# A helical minibinder against an Amycolatopsis peptidase

The binder covers a surface made mostly of loops, with a few strand residues among them, on a peptidase from Amycolatopsis. The binder has 94 residues, and the target sequence may be just one domain of the enzyme. All structures here are computed, and every binding outcome is a prediction drawn from their interfaces, with nothing measured.

Target sequence: MFAVLPAVMLGLCVSSADGASSGKVTTGRPPDSGSAVNLVDYTDNDGAASTVVLTGGIGDFGAAVSVDANGAVSPDHDGGLELTLSQGSFRLDVVELDRHVAAVMSTFPPDRTTCSGTVSATAPTPIVAGSGTGAYRGIKGTFTLTVTIAEVDARANCGPGSAFLDQIIVTAGSGTVSRA

Starting binder: SQLEEIKEEVRDLYLSVVAGEDVDDLKEQLEQILASIKDAIAKLDPESQISKVLQFVANQIEELLAQDPDLADLRKASNTYLNNMKRILMIANQ

Co-folded model of the target and the binder:
Amino acid sequence: MFAVLPAVMLGLCVSSADGASSGKVTTGRPPDSGSAVNLVDYTDNDGAASTVVLTGGIGDFGAAVSVDANGAVSPDHDGGLELTLSQGSFRLDVVELDRHVAAVMSTFPPDRTTCSGTVSATAPTPIVAGSGTGAYRGIKGTFTLTVTIAEVDARANCGPGSAFLDQIIVTAGSGTVSRA
Amino acid sequence: SQLEEIKEEVRDLYLSVVAGEDVDDLKEQLEQILASIKDAIAKLDPESQISKVLQFVANQIEELLAQDPDLADLRKASNTYLNNMKRILMIANQ
């Protein structure tokens, strides 16, 4: 399906590969037992912006990058979303979320006069076991995430599969996370 | 398939733009993609949805190239083209 999750494929925002933000942040560590964490991710069409923020039981920020099954950066949205945060990284399994997004986009756009719409899909989004690094070593849990897509397509051929002009994608939700 | 090959060409363009490669090389790469799209259109029913979307993408590429695009212009455009090629493949694989 065409309106896939808006994983920014780049470290355009911040190169946080070292995961060792030792200066200011001492409260971002995952709790030993299950705790509620909120996630918000924002991406626009030009691919220059990617911002993910975690609040609640985790306090951290960084970028989200679409990855394939091997963890390599993939603009094709091959079922993985790598969160590269200031204190480390972990990966979300977005296969189910992608499927739900594809379903809501299959009849897009809902407004055939302006060839536009805002649609949402929600799915469970588990953390990939073993994917955590740095502060997130051993992290486990599952988020429930809602993807919201606001998009305008070209009017000339409006209908399912119509040409995409611009979009904004917000992914938000919460989950229960813990250390193994 | 020819459509999958075109999508991969657009994907390569997008990655090259993000890597900050030379604008003249990127424009040449984009001209090659345009030629591939036109070749694909020639083999399709001109009234099909796939053909209409490919024609739209081709027109966008021609308009962009005529405007002497810089790296920022190419970055936004290549992301849009990649997304449109993914839509074309979704229709074709139904």

At the start, the binder's helix 1 meets the target loop carrying P75 and D76. Helix 3 lies against the target's N157, A154, A163 and L165. Helix 4 runs from the target's N45 loop across F164 to the acidic pair E151 and D153. Each mutant is made from the best design so far and compared with it.

## Helix 1 and the middle of helix 4

The binder bearing E to Q at position 9 is predicted to perform like the starting design. Neither side chain at this helix 1 position keeps a lasting contact with the target, so removing the charge probably has little to act on. E9 stays.

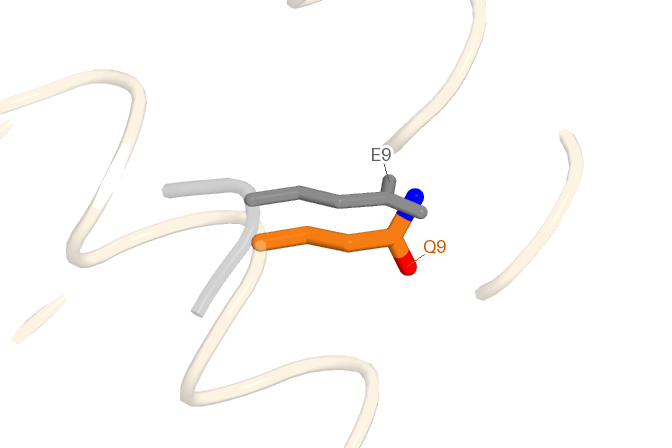
E to Q at binder position 9, with the old side chain in gray and the new one in orange; target residues, blue in these close-ups, are too distant to appear here. In every panel, a dashed line is a polar contact in that particular model; the text counts only contacts that most of the models share.

Next under evaluation is N to I at position 83, which gives a tighter predicted binder than the best design so far. In helix 4, N83 rests against the target's F164. I83 keeps that contact and also reaches the target's M1. A branched hydrocarbon plausibly suits these nonpolar neighbors better than an amide, which gives up hydrogen bonds to water when buried. Elsewhere, the binder's K52 gains a hydrogen bond to the target's N157, while Q49 loses one to the backbone of P160. I83 is carried forward.

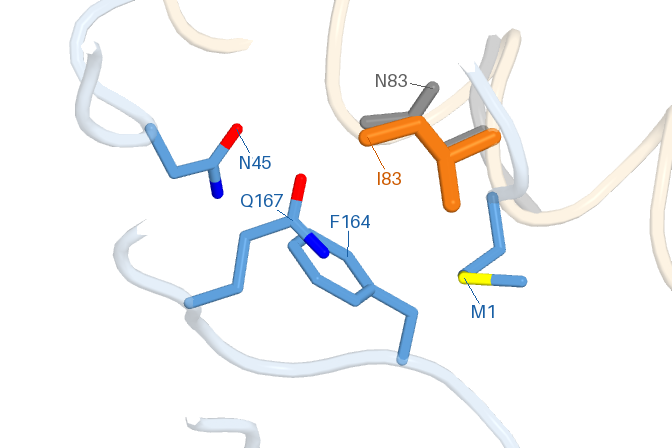
N to I at binder position 83, with the target's M1, N45, F164 and Q167.

## Position 87 and substitutions in helices 1, 3 and 4

K to Q at position 76, together with R to N at position 87, appears to compromise binding in the prediction. Both lie in helix 4. K76 lies against the target's N45 and D46. R87 forms salt bridges with E151 and D153, hydrogen-bonds to the backbone of S162, and touches M1, G161 and F164.

The mutant adopts a different pose. Q76 hydrogen-bonds to the target's N45 and the backbone of L165, while N87 ends up beside A49, S50, T51 and A63. Losing the charge that faces the acidic pair may let the binder shift, but the effects of the two substitutions cannot be separated. Neither is kept.

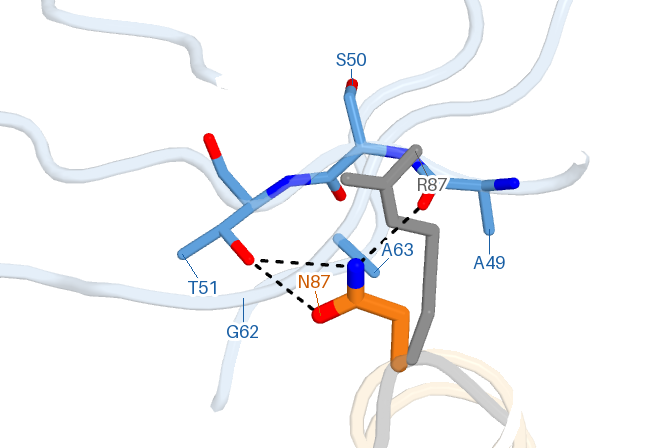
R to N at binder position 87, with the old binder laid onto the new pose and the target's A49, S50, T51, G62 and A63 drawn.

In this binder, Y to L at position 14 with R to F at position 87 sharply reduces predicted binding. Y14, in helix 1, lies against the ring of the target's P75, a common pairing for an aromatic side chain. The mutant cannot be placed reliably on the target, so its contacts are unknown. Leucine lacks the flat ring and phenylalanine cannot form salt bridges; either loss could matter. Both substitutions are dropped.

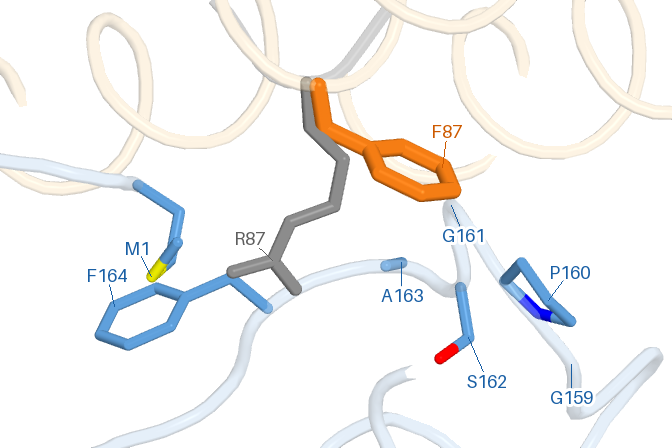
R to F at binder position 87, laid onto the earlier design's pose, with the target's M1 and G159 through F164.

Predicted binding under V to P at position 53 and R to G at position 87 is severely impaired. V53, in helix 3, touches the target's A163, and again no dependable pose emerges for the mutant. Proline tends to disrupt a helix, while glycine removes the whole side chain that reaches E151 and D153. The damage could come from the fold, the interface or both, and the pair is discarded.

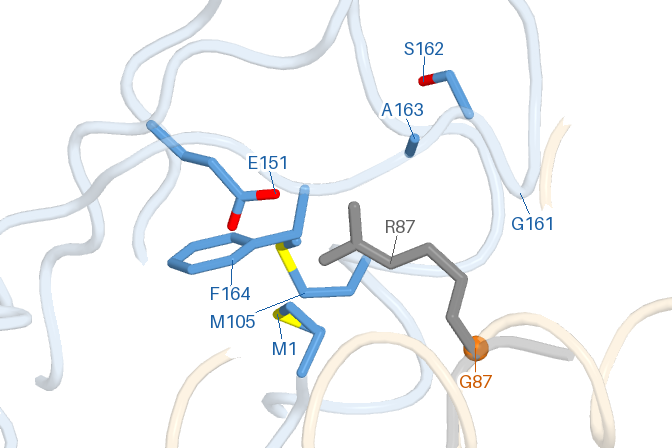
R to G at binder position 87, laid onto the earlier design's pose, with the target's M1, M105, E151 and G161 through F164.

## Around the target's V73, P75 and D76

The binder bearing V to Y at position 18 is predicted to outperform the best design so far. V18, in helix 1, has no consistent partner on the target, whereas Y18 reaches the target's V65 and V73. The larger ring seems to cover nonpolar surface that valine is too short to reach. The gain comes even though the binder's L15 leaves P75 and Q49 loses its hydrogen bond to the backbone of N157. Y18 is retained.

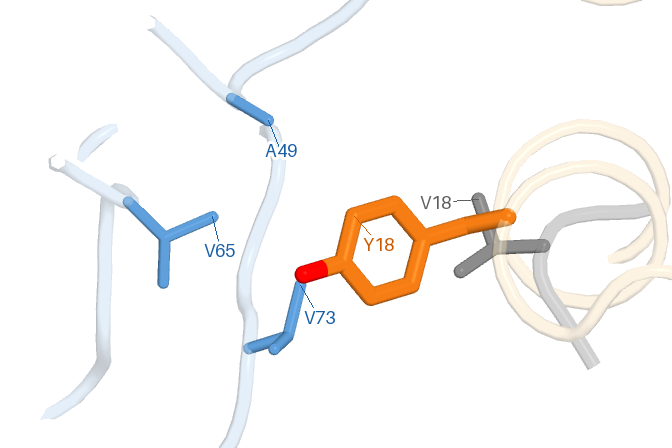
V to Y at binder position 18, with the target's A49, V65 and V73.

With K to E at position 86 under evaluation, the result is a far looser predicted binder. K86, in helix 4, hydrogen-bonds to the backbone of the target's P75 and lies against D76, forming a salt bridge. The mutant has no trustworthy placement. Glutamate cannot donate a hydrogen bond to a backbone carbonyl and would bring negative charge next to D76, which likely explains the loss. K86 stays.

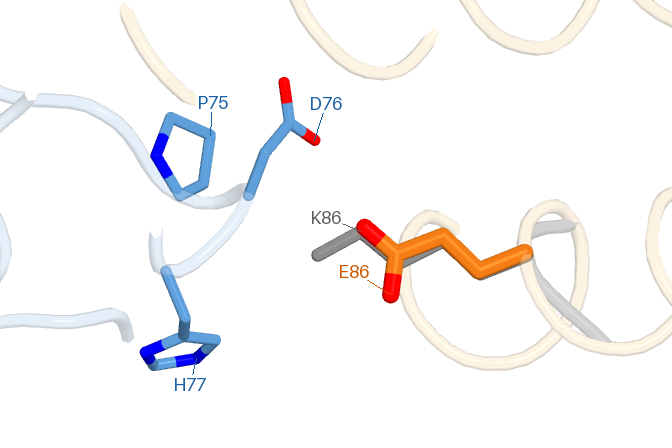
K to E at binder position 86, laid onto the earlier design's pose, with the target's P75, D76 and H77.

## The target's A163 and positions around the binder

In the prediction, V to L at position 53 appears to boost binding. In the best design so far, V53 only grazes the target's G161 and A163, while L53 settles against A163. Leucine reaches farther and favors a helix more than valine does, and either property may help. The binder's Y14 also gains a hydrogen bond to the backbone of the target's G47, while K52 loses contact with N157. L53 is carried forward.

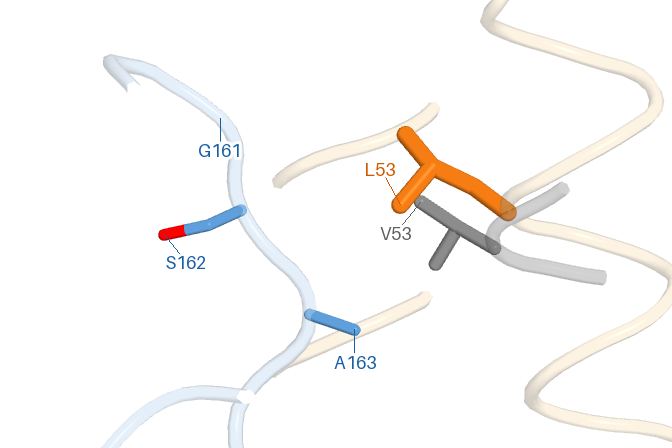
V to L at binder position 53, with the target's G161, S162 and A163.

In this binder, K to R at position 27 does not appreciably alter predicted binding. The position is in helix 2, neither residue engages the target, and the charge is conserved. Some contacts shift elsewhere, including the loss of Y14's new hydrogen bond, with no evident net effect. K27 remains.

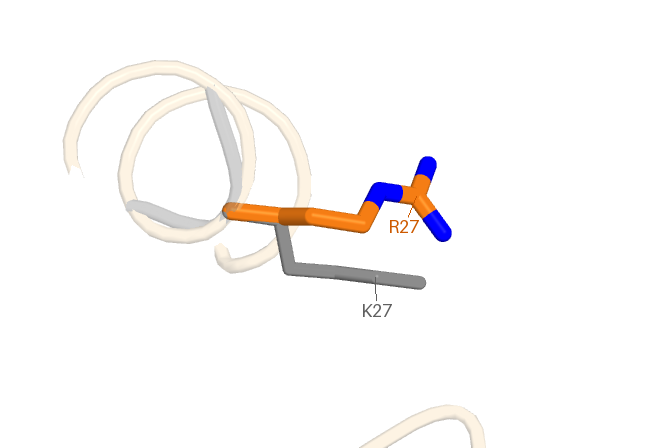
K to R at binder position 27, with the old binder laid onto the new pose and no target residue near enough to draw.

Binding under N to S at position 84 is predicted to be impaired. N84, in helix 4, fits against the target's A163 and F164 and hydrogen-bonds to the backbone of F164. S84 only brushes F164. Serine is also polar but seems too short to do the same job. Among other shifts, the binder's K86 loses its salt bridge to the target's D76. N84 is kept.

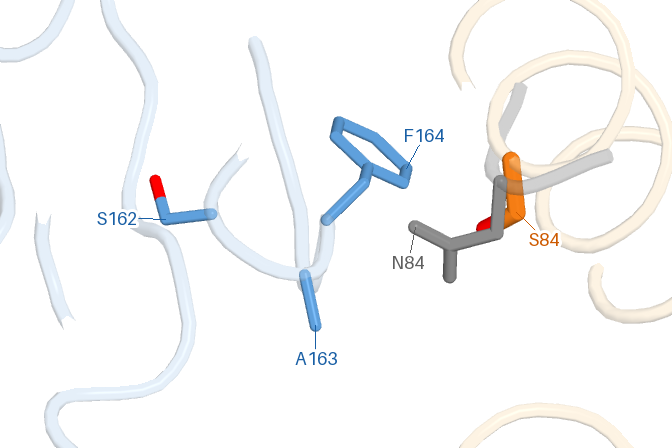
N to S at binder position 84, with the target's S162, A163 and F164.

The binder bearing F to G at position 56 is predicted to fall far below the best design so far. From helix 3, F56 covers the target's A154, A163 and L165, and glycine touches none of them. The binder's L53 also loses A163, and R87 loses F164. The ring probably anchors this nonpolar patch and supports neighboring contacts, although glycine may weaken the helix as well. F56 stays.

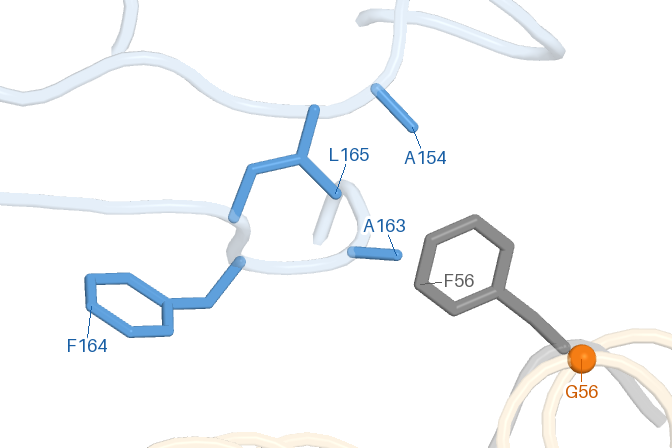
F to G at binder position 56, with the target's A154, A163, F164 and L165.

Evaluated together, A to N at position 19 and S to G at position 51 give a tighter predicted binder. These positions, in helices 1 and 3, have no persistent target contact before or after. Elsewhere, the binder's Q49 and K76 gain hydrogen bonds to the backbones of P160 and N45, while Y14 leaves G47. The contacts offer no clear explanation, and neither substitution can be credited alone. Both are carried forward.

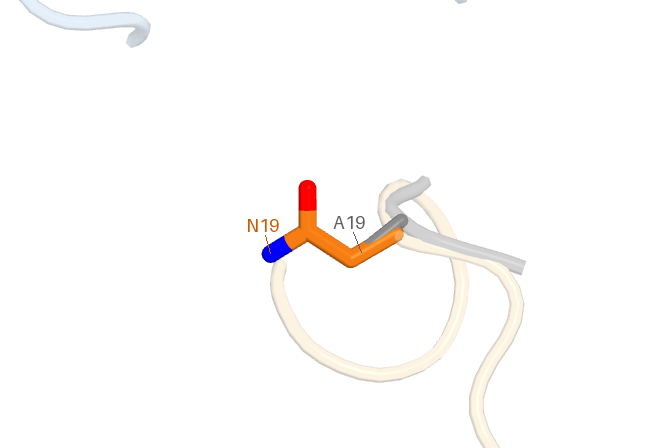
A to N at binder position 19, with no target residue near enough to draw.

## The target's E151 and D153

According to the prediction, R to K at position 87 appears to be neutral. K87 keeps the salt bridges to the target's E151 and D153 and the hydrogen bond to the backbone of S162, giving up the contact with F164. Set beside the earlier mutants carrying N, F or G here, this suggests that a long, positive side chain is what counts, though each of those had a second substitution. R87 stays in the best design so far.

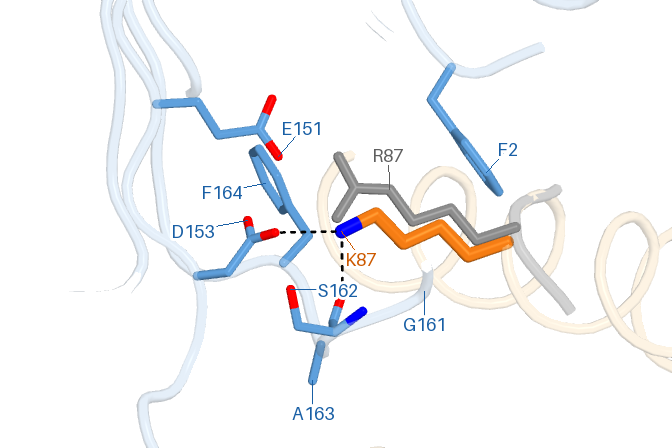
R to K at binder position 87, with the target's F2, E151, D153 and G161 through F164.

In this binder, V to A at position 17 combined with R to K at position 87 boosts predicted binding. K87 makes the same contacts as in the previous mutant, and position 17, in helix 1, stays clear of the target. Since K87 alone is neutral, the gain points to A17, at least alongside lysine. The contacts do not explain it, though alanine's preference for helices may contribute. Both substitutions are kept.

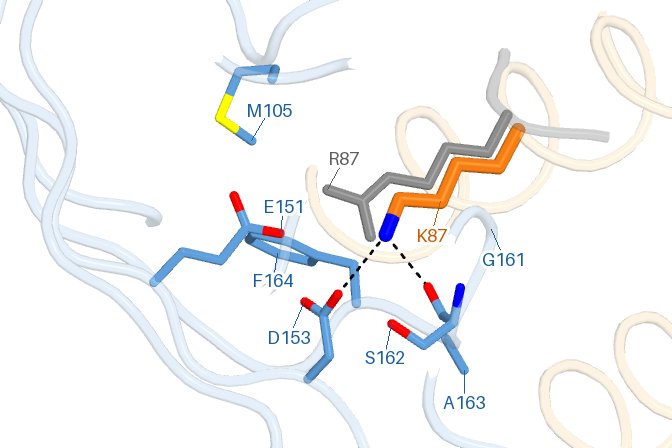
R to K at binder position 87, with the target's M105, E151, D153 and G161 through F164.

## Helix 4 along the target's N45 loop and F164

Predicted binding under R to Y at position 75 is impaired. The binder's R75 lies against the target's G47, whereas Y75 contacts A48. The binder's K76 gains a salt bridge to D44, but N79 loses its hydrogen bond to N45 and its contact with G47, and K52 loses its hydrogen bond to N157. The rigid ring may change how helix 4 sits on this loop. R75 is retained.

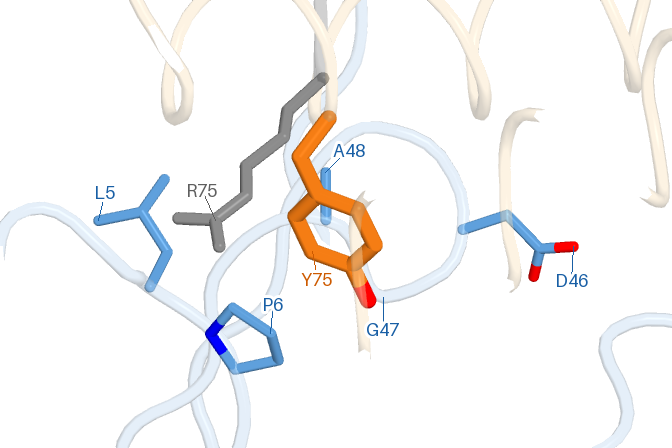
R to Y at binder position 75, with the target's L5, P6, D46, G47 and A48.

The binder bearing I to Y at position 83 is predicted to underperform the best design so far by a wide margin. Y83 still touches the target's F164 and adds a hydrogen bond to E151, while the binder's R75 loses G47. Tyrosine may be too bulky here, or may intrude on an acidic group that K87 also uses. With asparagine, isoleucine and tyrosine compared, the site seems to prefer a moderately sized nonpolar residue. I83 stays.

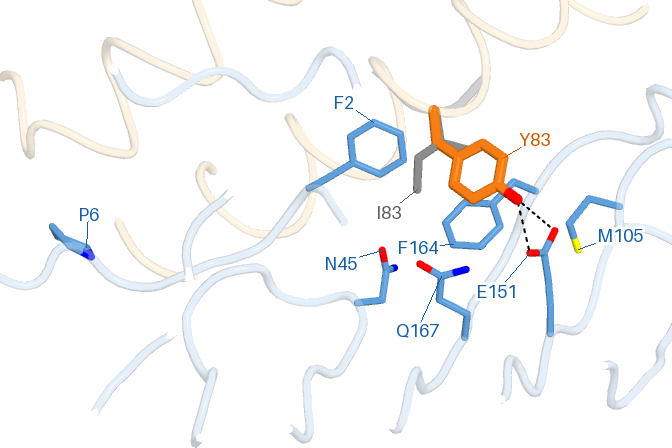
I to Y at binder position 83, with the target's F2, P6, N45, M105, E151, F164 and Q167.

The mutant combining R to K at position 75 and T to I at position 80 is a far looser predicted binder. K75 only skims the target's D46, where R75 rests on G47. I80 keeps T80's contact with F164 but has no hydroxyl to hydrogen-bond to N45. Both changes plausibly loosen the hold on this loop, and their shares cannot be separated. The binder's K86 regains its salt bridge to D76, apparently without compensating. Neither substitution is kept.

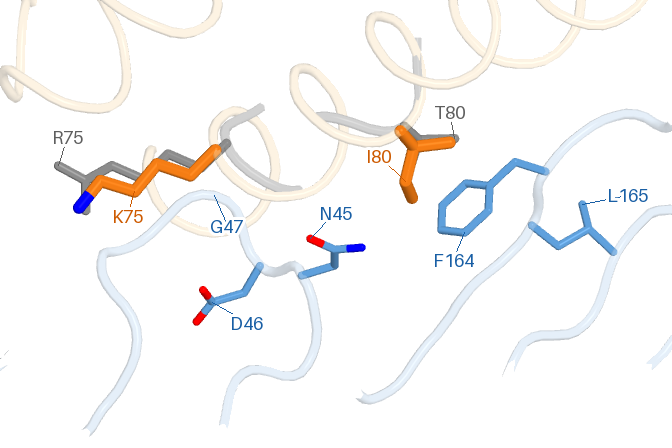
T to I at binder position 80 and R to K at position 75, with the target's N45, D46, G47, F164 and L165.

## The whole interface

The best design overall is the mutant that adds A17 and K87. It also carries Y18, N19, G51, L53 and I83 from earlier mutants. Its modelled interface is confident, and it is predicted to bind far better than the starting design.

Final binder: SQLEEIKEEVRDLYLSAYNGEDVDDLKEQLEQILASIKDAIAKLDPESQIGKLLQFVANQIEELLAQDPDLADLRKASNTYLINMKKILMIANQ

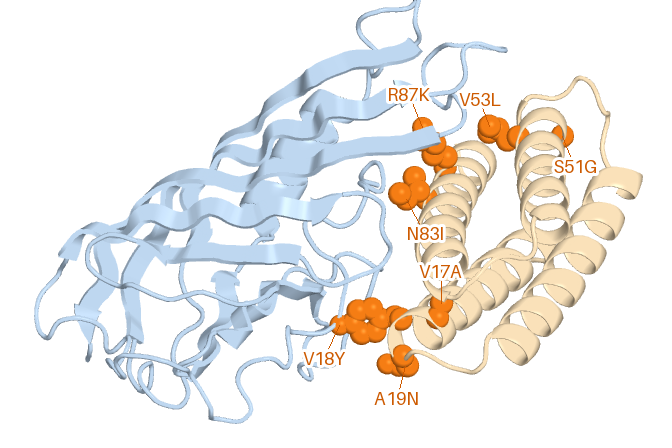
The final complex, with the target in pale blue, the binder in pale orange and the side chains that differ from the start as orange spheres.

The predictions favor nonpolar side chains sized to the target surface around A163 and F164: phenylalanine at binder position 56, leucine at 53 and isoleucine at 83. They also favor tyrosine at 18, reaching the target's V73. The binder's Y14 remains against P75, though it is never varied alone.

Around these, the predictions favor positive charge facing the target's acidic residues: lysine at 86 near D76, and lysine or arginine at 87 for E151 and D153. The binder's K7 and R11 also pair with D76, and K76 with D166. Asparagine is favored at 84 for the backbone of F164, and arginine at 75 against the N45 loop, where the binder's N79 and T80 supply hydrogen bonds.

The predictions disfavor negative charge at 86, stripping the ring from 56, shortening 84, and tyrosine at 75 or 83. On the weaker evidence of paired substitutions, they also disfavor an uncharged residue at 87, proline at 53 and losing the hydroxyl at 80.